# Mutational analysis of a minibinder against a transposase-like zinc ribbon protein

The target is a transposase-like zinc ribbon protein from Roseobacteraceae, possibly represented here by a single domain.

Target sequence: MQSGLSAHDIERIHWMTLALRLPEGGVMAKFQDSDSCVGHFETVRWQFGLYCPRCKARDIAPKSSRKTYRCRKCAYHFSATAGTFAHGANRNLLTYFLAAEDIIKQKARMSSFESITGHEFKDQHGLAYMTARRLLKLLTEELLLEDGGLIGRCICAKEINVPPDIELGGHDHFHWLFEALQARGIR

The site combines helices and loops. The target offers nonpolar surface at Ile10, Phe48, Tyr51, Leu144 and Leu168, among polar and charged residues such as His14, Arg45, Glu142, Glu146 and Arg153. The starting design, a 68-residue minibinder, meets it mainly through helices 1 and 2.

Starting sequence: MKAYLELLLLKAKRALKGNPQDVEFTLKSLERFKEKHKDNPEIYKTGLDDMIKELRAEIQEMKEEAKQ

The two are predicted to dock like this:
């Protein structure tokens, strides 16, 4: 009965919101290397307190000089990315951030058919094709979480203020986001 | 509103399968949504309250596991 956006357009509201929250100069302007990405990821991940990814205990030994943690309850040693989509990626986290930015921009575009292909992603990041396809799927699934998950919270930190009189999920919400993206030149 | 809320609830279901941090962030997002739209009776005809309850239970379960 009620006229509304398609399922594709509703999901696009999610992606346009993330795109507007990307930094003005992009991920490259904010992060110089994977070490800085790891530091920021730690800040975002642990802002509500440190916990063991294995047993969920909060009794964690202070971070070592090697930037690893040890759970005092179960003796698990872990890094900032353990138990997340980015497990094992500490050296490549900048690549993950850059790839996530690209996915957000592509998904936010009006032309959804211009999404990043596995071959395009492979060439942009110097990856084997199967690794690139797995990463693209992994990042897209994480970014579909509220606020874009951990990675979205890392790179989509810019505040936006949808006018309070606009109904979320409606045509006015979509249009406002679209116009805001055009004004920033992201499209 | 109904389609947007359905997307938000789908995101919450994904958070329950993910990291404890995503559960906490998602709960806060749903609580903000509920407060912003508290005067709209349509939100009470959805699974929003049930999902908030489920996310809260998950956080409580994690706290209890941490004590073990």
């Amino acid at each position: 009965m009620q006229s509304g956006l398609s399922a594709h357009d509703i999901e696009r509201i999610h992606w346009m919101t993330l795109a507007l929250r990307l930094p003005e100069g992009g991920v490259m302007a904010k992060f110089q290397d994977s070490d800085s990405c790891v530091g920021h990821f730690e800040t975002v991940r642990w802002q509500f307190g440190l916990y063991c990814p294995r047993c969920k205990a909060r009794d964690i030994a202070p971070k070592s000089s090697r930037k690893t943690y040890r759970c005092r309850k179960c003796a698990y040693h872990f890094s900032a990315t353990a138990g997340t989509f980015a497990h094992g990626a500490n050296r490549n986290l900048l690549t993950y951030f850059l790839a996530a930015e690209d996915i957000i921009k592509q998904k936010a575009r009006m032309s959804s058919f211009e999404s990043i292909t596995g071959h395009e992603f492979k060439d942009q990041h110097g990856l084997a094709y199967m690794t690139a396809r797995r990463l693209l799927k992994l990042l897209t699934e994480e970014l579909l979480l509220e606020d874009g998950g951990l990675i979205g919270r890392c790179i989509c930190a810019k505040e936006i203020n949808v006018p309070p009189d606009i109904e979320l999920g409606g045509h006015d919400h979509f249009h406002w986001l679209f116009e805001a993206l055009q004004a920033r030149g992201i499209r | 509103m109904k389609a947007y809320l359905e997307l938000l609830l789908l995101k919450a279901k994904r958070a329950l399968k993910g990291n404890p941090q995503d559960v906490e962030f998602t709960l806060k997002s749903l609580e903000r949504f509920k407060e912003k739209h508290k005067d709209n009776p349509e939100i009470y005809k959805t699974g929003l309250d049930d999902m908030i309850k489920e996310l809260r239970a998950e956080i409580q379960e994690m706290k209890e596991e941490a004590k073990q």

Every structure and binding outcome described here comes from computation rather than experiment. All mutations are in the binder, and each round is built on and compared with the best design so far.

## Round 1: M62R

M62R replaces a helix 4 methionine that only grazes target Lys56. The variant is predicted to keep its affinity. Arg62 makes no lasting contact with the target, which suggests a peripheral position, and the mutation is not adopted.

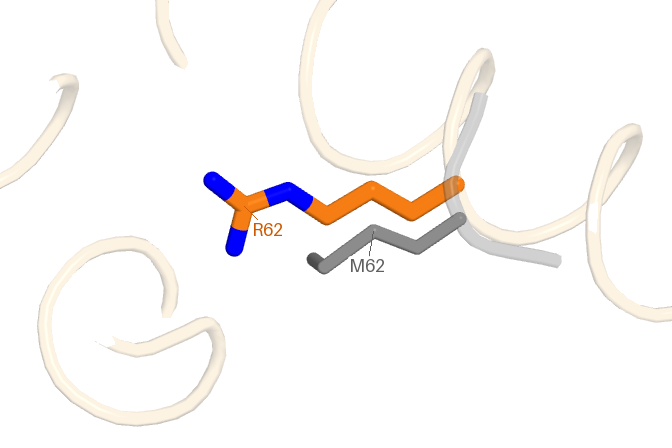
M62R, with the old side chain gray and the new one orange; target residues, blue in the close-ups, are too distant to appear here. Each close-up shows one of several predicted models, with close polar atoms joined by dashes; some don't hold up in repeat predictions, and the text doesn't count them.

## Round 2: R14D

R14D reverses the charge of a helix 1 residue that lies against target Leu144. One would expect this variant to bind more weakly than the starting design, and it is dropped. Its placement on the target is uncertain. Aspartate probably lacks the reach to cover the leucine, and may be repelled by nearby acidic residues.

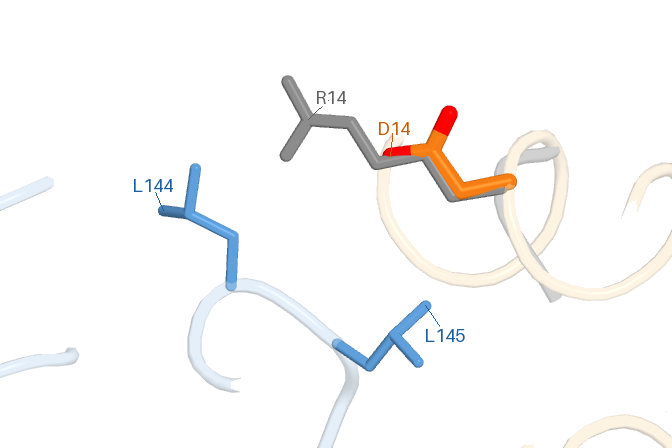
R14D, superimposed on the earlier pose, with target Leu144 and Leu145.

## Round 3: K11N

K11N removes a helix 1 lysine that hydrogen-bonds to target His14, forms a salt bridge with Glu146 and rests against Leu145. The mutation would seem to leave predicted affinity lower, and it is not kept. No reliable binding arrangement emerges, but a short, neutral asparagine cannot make the salt bridge, a likely cause of the loss.

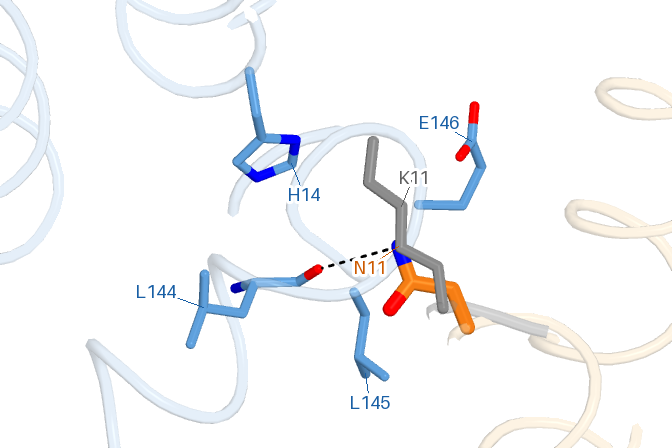
K11N beside target His14, Leu144, Leu145 and Glu146.

## Round 4: F33Y

F33Y adds a hydroxyl to a helix 2 ring that contacts target Leu168. The variant roughly keeps its computed affinity. Its pose is doubtful, however, so contacts cannot explain the apparent tolerance. The starting design remains the best so far.

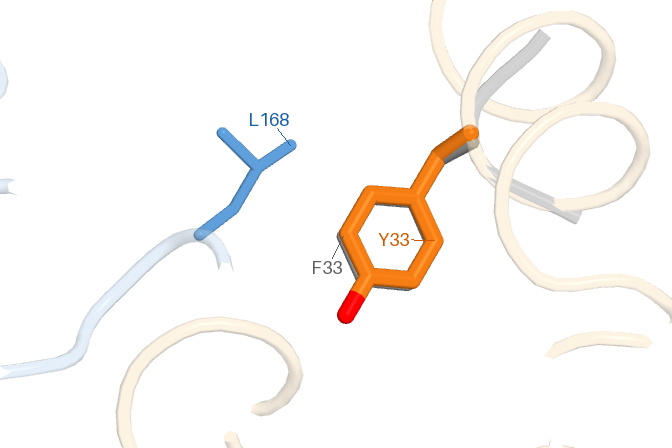
F33Y next to target Leu168.

## Round 5: Q21L

Q21L replaces a helix 2 glutamine that leans on target Arg45 and hydrogen-bonds to its backbone. One would expect the variant to bind more tightly, and it becomes the best design so far. Leu21 settles against target Phe48. Covering this aromatic ring with a nonpolar side chain apparently outweighs the lost hydrogen bond.

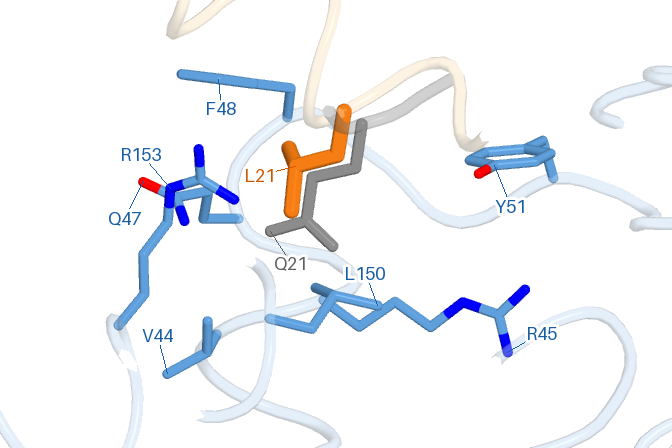
Q21L among target residues including Arg45, Phe48, Tyr51 and Arg153.

## Round 6: L7T

L7T alters a helix 1 leucine that sits against target Ile10. It would seem to leave predicted affinity far lower, so the leucine stays. The complex cannot be modelled with confidence. Threonine is shorter, more polar and less suited to helices, and probably covers the isoleucine poorly.

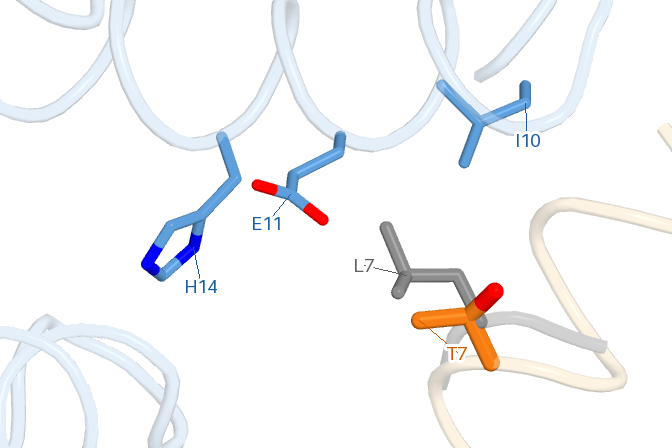
L7T facing target Ile10, Glu11 and His14.

## Round 7: K11R+P20V

K11R+P20V changes binder Lys11, which engages target His14 and Glu146, and Pro20, which begins helix 2 and brushes target Tyr51 and Lys56. The variant is predicted to lose much of its affinity and is discarded. It has no dependable pose. Arginine may preserve the charge without fitting the lysine's geometry, or valine may disturb the start of the helix; the effects cannot be separated.

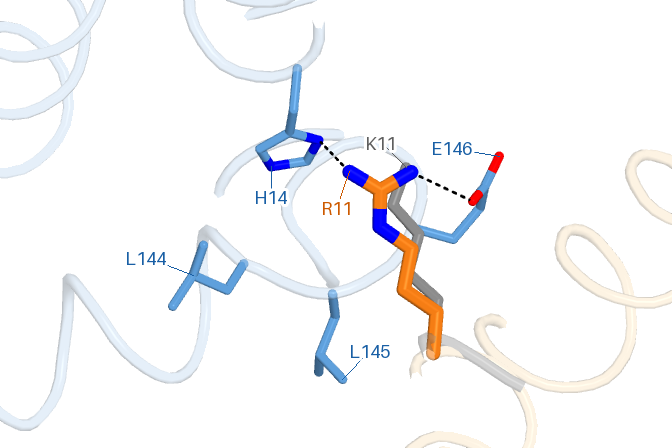
K11R with target His14, Leu144, Leu145 and Glu146.

## Round 8: K11N+D22E+S29L+F33Y

This round combines K11N, at the contact with target His14 and Glu146, with D22E+S29L+F33Y in helix 2. Binder Asp22 pairs with target Arg153 while lying near the like-charged Glu142. Binder Ser29 hydrogen-bonds to target Glu146, and binder Phe33 meets target Leu168.

One would expect the variant to bind far more weakly, and it is set aside. Its contacts are unresolved. K11N is already unfavorable alone in an earlier background, and also replacing the serine could leave target Glu146 without polar partners.

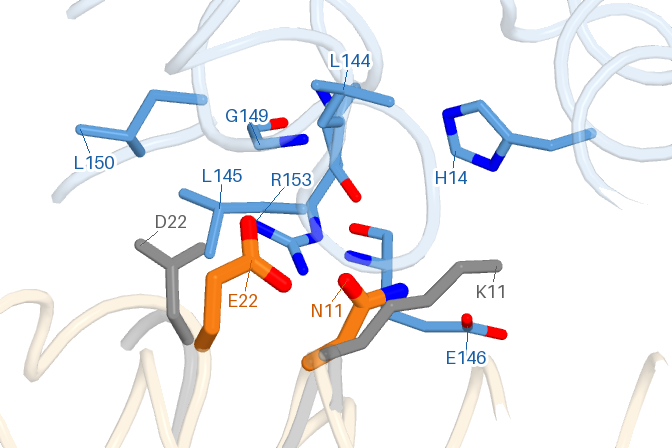
K11N+D22E, overlaid on the earlier pose, with target residues including His14, Glu146 and Arg153.

## Round 9: Y4A+L8F+P20A+A66H

In Y4A+L8F+P20A+A66H, the most engaged residue is helix 1 Tyr4, which lies against target Leu168, Gly169 and His173. The others make glancing contacts: Leu8 in helix 1 with target Glu146, Pro20 with target Tyr51 and Lys56, and Ala66 in helix 4 with target Lys56 through Arg58.

The combination would seem to leave computed affinity much lower and is not retained. No trustworthy pose is found. Loss of the tyrosine ring is a plausible contributor, though no variant isolates it.

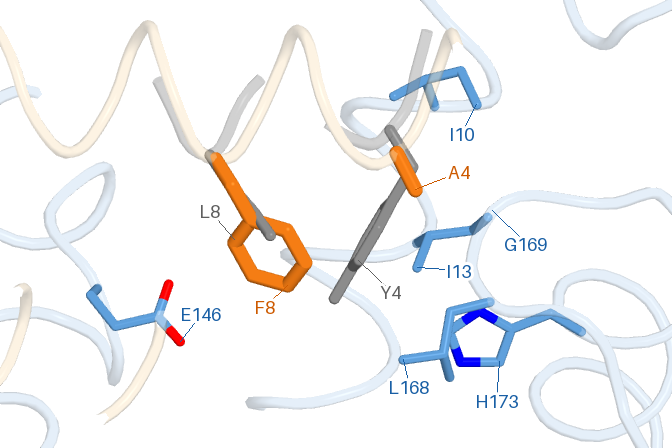
Y4A+L8F, placed on the earlier pose, with target residues including Ile10, Glu146, Leu168 and His173.

## Round 10: A3S+N19E

A3S+N19E changes two loop residues. Ala3, near the binder's N-terminus, contacts target Ile10. Asn19, between helices 1 and 2, only skims target Arg45, Tyr51, Gly83, Thr84 and Leu150. The variant gains substantially in predicted affinity, and both mutations are carried forward.

Binder Glu19 forms a salt bridge with target Arg45, hydrogen-bonds to Tyr51 and fits against Thr84 and Leu150, whereas binder Ser3 hardly reaches target Ile10. Elsewhere, binder Met1, Tyr4 and Leu21 gain contacts with target Ile10, Ile13 and Arg153, respectively. The glutamate's added length and charge appear to suit its partners, although the gain belongs to the pair of mutations.

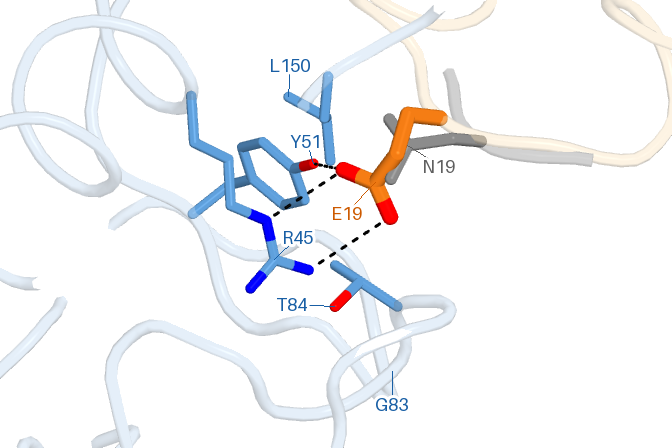
N19E among target Arg45, Tyr51, Gly83, Thr84 and Leu150.

## Round 11: L7F

L7F puts an aromatic ring in place of the helix 1 leucine beside target Ile10. One would expect the variant to bind about as tightly as the best design so far, which stays unchanged.

Phe7 spreads across target Ile10, Glu11 and His14. However, binder Lys11 shifts its packing from target His14 and Leu145 to Leu144, and binder Met1 leaves target Ile10, so gains and losses may cancel. Taken with L7T, this suggests that position 7 needs a sizeable hydrophobic residue but allows more than one shape.

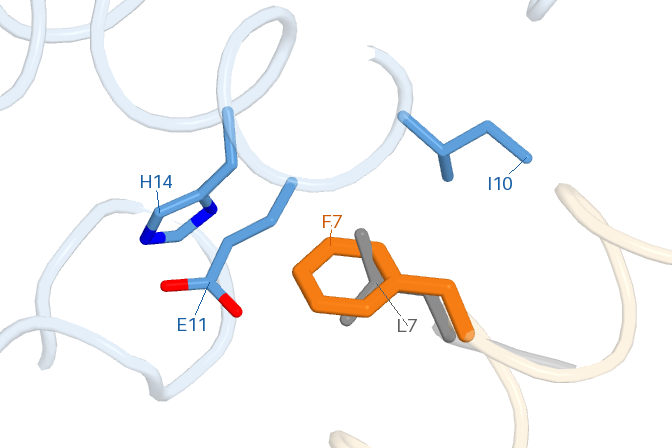
L7F alongside target Ile10, Glu11 and His14.

## Round 12: R14K+P20W+D22G+K36M

R14K+P20W+D22G+K36M spans helices 1 and 2. Binder Arg14 now lies against target Leu145, Pro20 against target Tyr51, and Asp22 pairs with target Arg153. Binder Lys36 contacts target Leu168 and hydrogen-bonds to the backbone of target Pro164 and Ile166.

These mutations would seem to leave modelled affinity far lower, and none is kept. The binder's position becomes uncertain. Lost polar bonds, crowding by tryptophan and a helix loosened by glycine could each contribute.

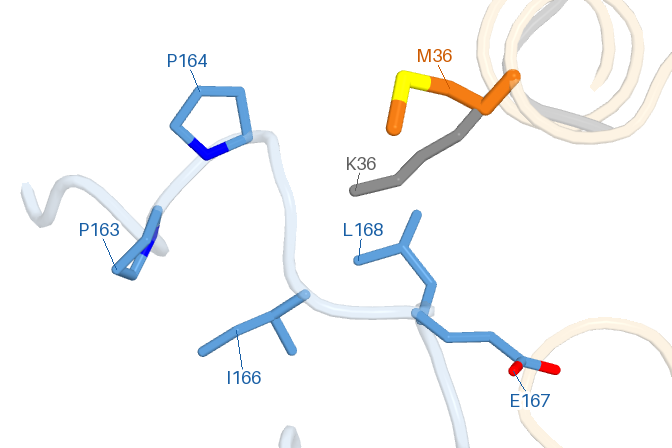
K36M, superimposed on the earlier pose, with target residues including Pro164, Ile166 and Leu168.

## Round 13: K67A

K67A shortens a helix 4 lysine that has no persistent partner on the target. The variant is predicted to keep its affinity and is not adopted. Alanine is likewise unengaged, consistent with a position outside the interface.

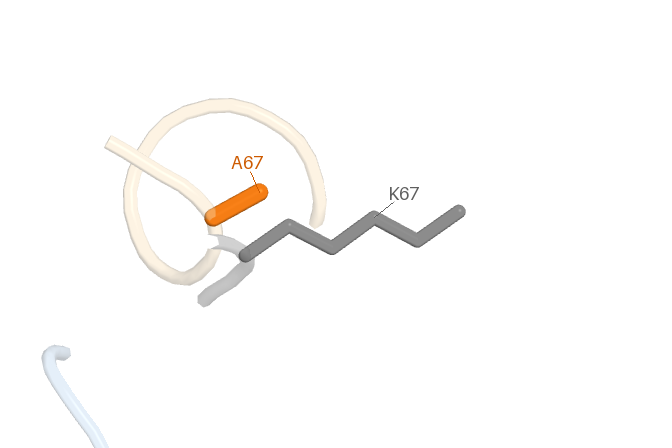
K67A, with the old binder overlaid on the new pose and no target residue near enough to show.

## Round 14: L7F+G18R+F25L+T26S

L7F+G18R+F25L+T26S changes Leu7, beside target Ile10, and Gly18, a loop residue without a stable target contact. In helix 2, binder Phe25 rests on target Gln47, Phe48 and Arg153, while binder Thr26 grazes target Glu146. One would expect the variant to bind more tightly, and it becomes the best design so far.

Binder Arg18 forms a salt bridge with target Glu142, and Phe7 covers target Ile10, Glu11, His14 and Leu144. Leu25 lies against target Glu146 and Asp147, while Ser26 remains marginal. Binder Glu19 adds packing against target Arg45, Lys11 trades target His14 for Leu144, and Met1 and Tyr4 lose target Ile10 and Ile13, respectively. Because L7F alone is neutral, the gain probably requires at least one of the other mutations. The new salt bridge is a candidate, but is not tested separately.

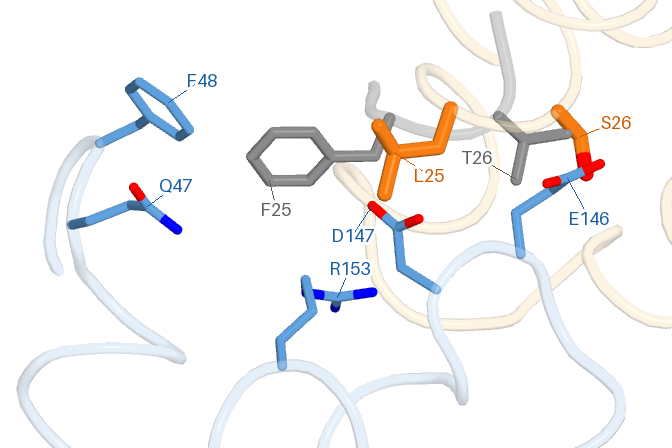
F25L+T26S with target Gln47, Phe48, Glu146, Asp147 and Arg153.

## Round 15: E19Y

E19Y replaces the loop glutamate that pairs with target Arg45, hydrogen-bonds to Tyr51 and touches Leu150. It would seem to leave predicted affinity much lower, so the glutamate is retained.

Tyr19 lies against target Thr84 and Leu150 and hydrogen-bonds to Glu142, but the bonds to Arg45 and Tyr51 disappear. Binder Leu25 exchanges target Asp147 for Arg153, and binder Ser29 gains packing against target Glu146. These contacts apparently cannot make up for a well-placed carboxylate.

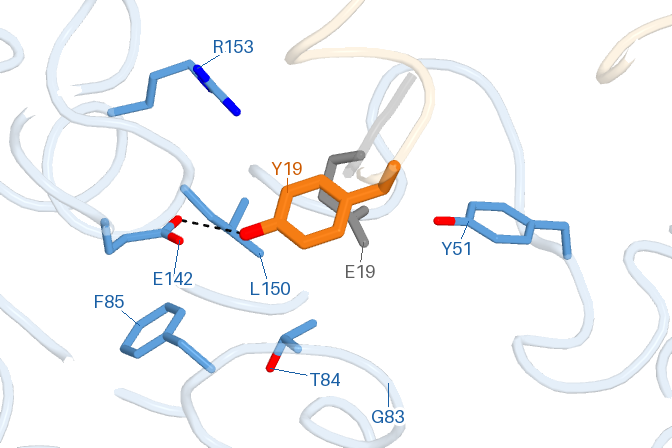
E19Y among target residues including Tyr51, Thr84, Glu142 and Leu150.

## Round 16: Q68N

Q68N shortens the binder's last residue, which just reaches target Lys73. The variant keeps about the same computed affinity and is not taken forward. Asn68 makes a backbone hydrogen bond to that lysine, while binder Leu25 gains packing with target Arg153 and binder Glu19 loses packing with target Arg45. A bond at a presumably mobile chain end may be worth little.

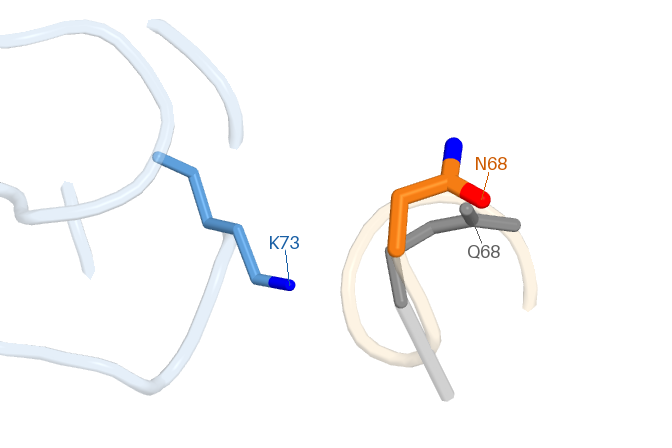
Q68N beside target Lys73.

## Final design

The best design overall comes from round 14 and carries A3S+L7F+G18R+N19E+Q21L+F25L+T26S. It is predicted to bind far more tightly than the starting design, and its interface is modelled with confidence.

Final sequence: MKSYLEFLLLKAKRALKREPLDVELSLKSLERFKEKHKDNPEIYKTGLDDMIKELRAEIQEMKEEAKQ

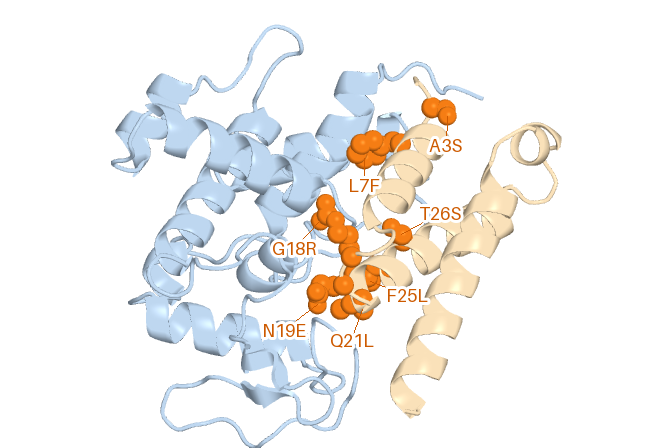
The final complex, with the target pale blue, the binder pale orange and side chains that differ from the start as orange spheres.

## What the target wants from a binder

The predictions favor an interface carried by helices 1 and 2 and the loop between them. The clearest preferences are for glutamate at binder position 19, facing target Arg45 and Tyr51; lysine at 11, paired with target Glu146; leucine at 21, against target Phe48; and leucine or phenylalanine at 7, over target Ile10. Arginine is preferred to aspartate at 14, beside target Leu144.

With support only from combined mutations, the predictions also favor arginine at 18 for target Glu142, tyrosine at 4 for target Leu168, proline at 20 for target Tyr51, aspartate at 22 for target Arg153 and serine at 29 for target Glu146.

They argue against a small polar residue at 7, an acid at 14, and giving up the salt bridges at 11 or 19, even in exchange for other contacts. The mutations tried at 62, 67 and 68 change little, so the predictions favor matching charge and hydrophobic surface along the first two helices and their loop over adjusting the C-terminal end.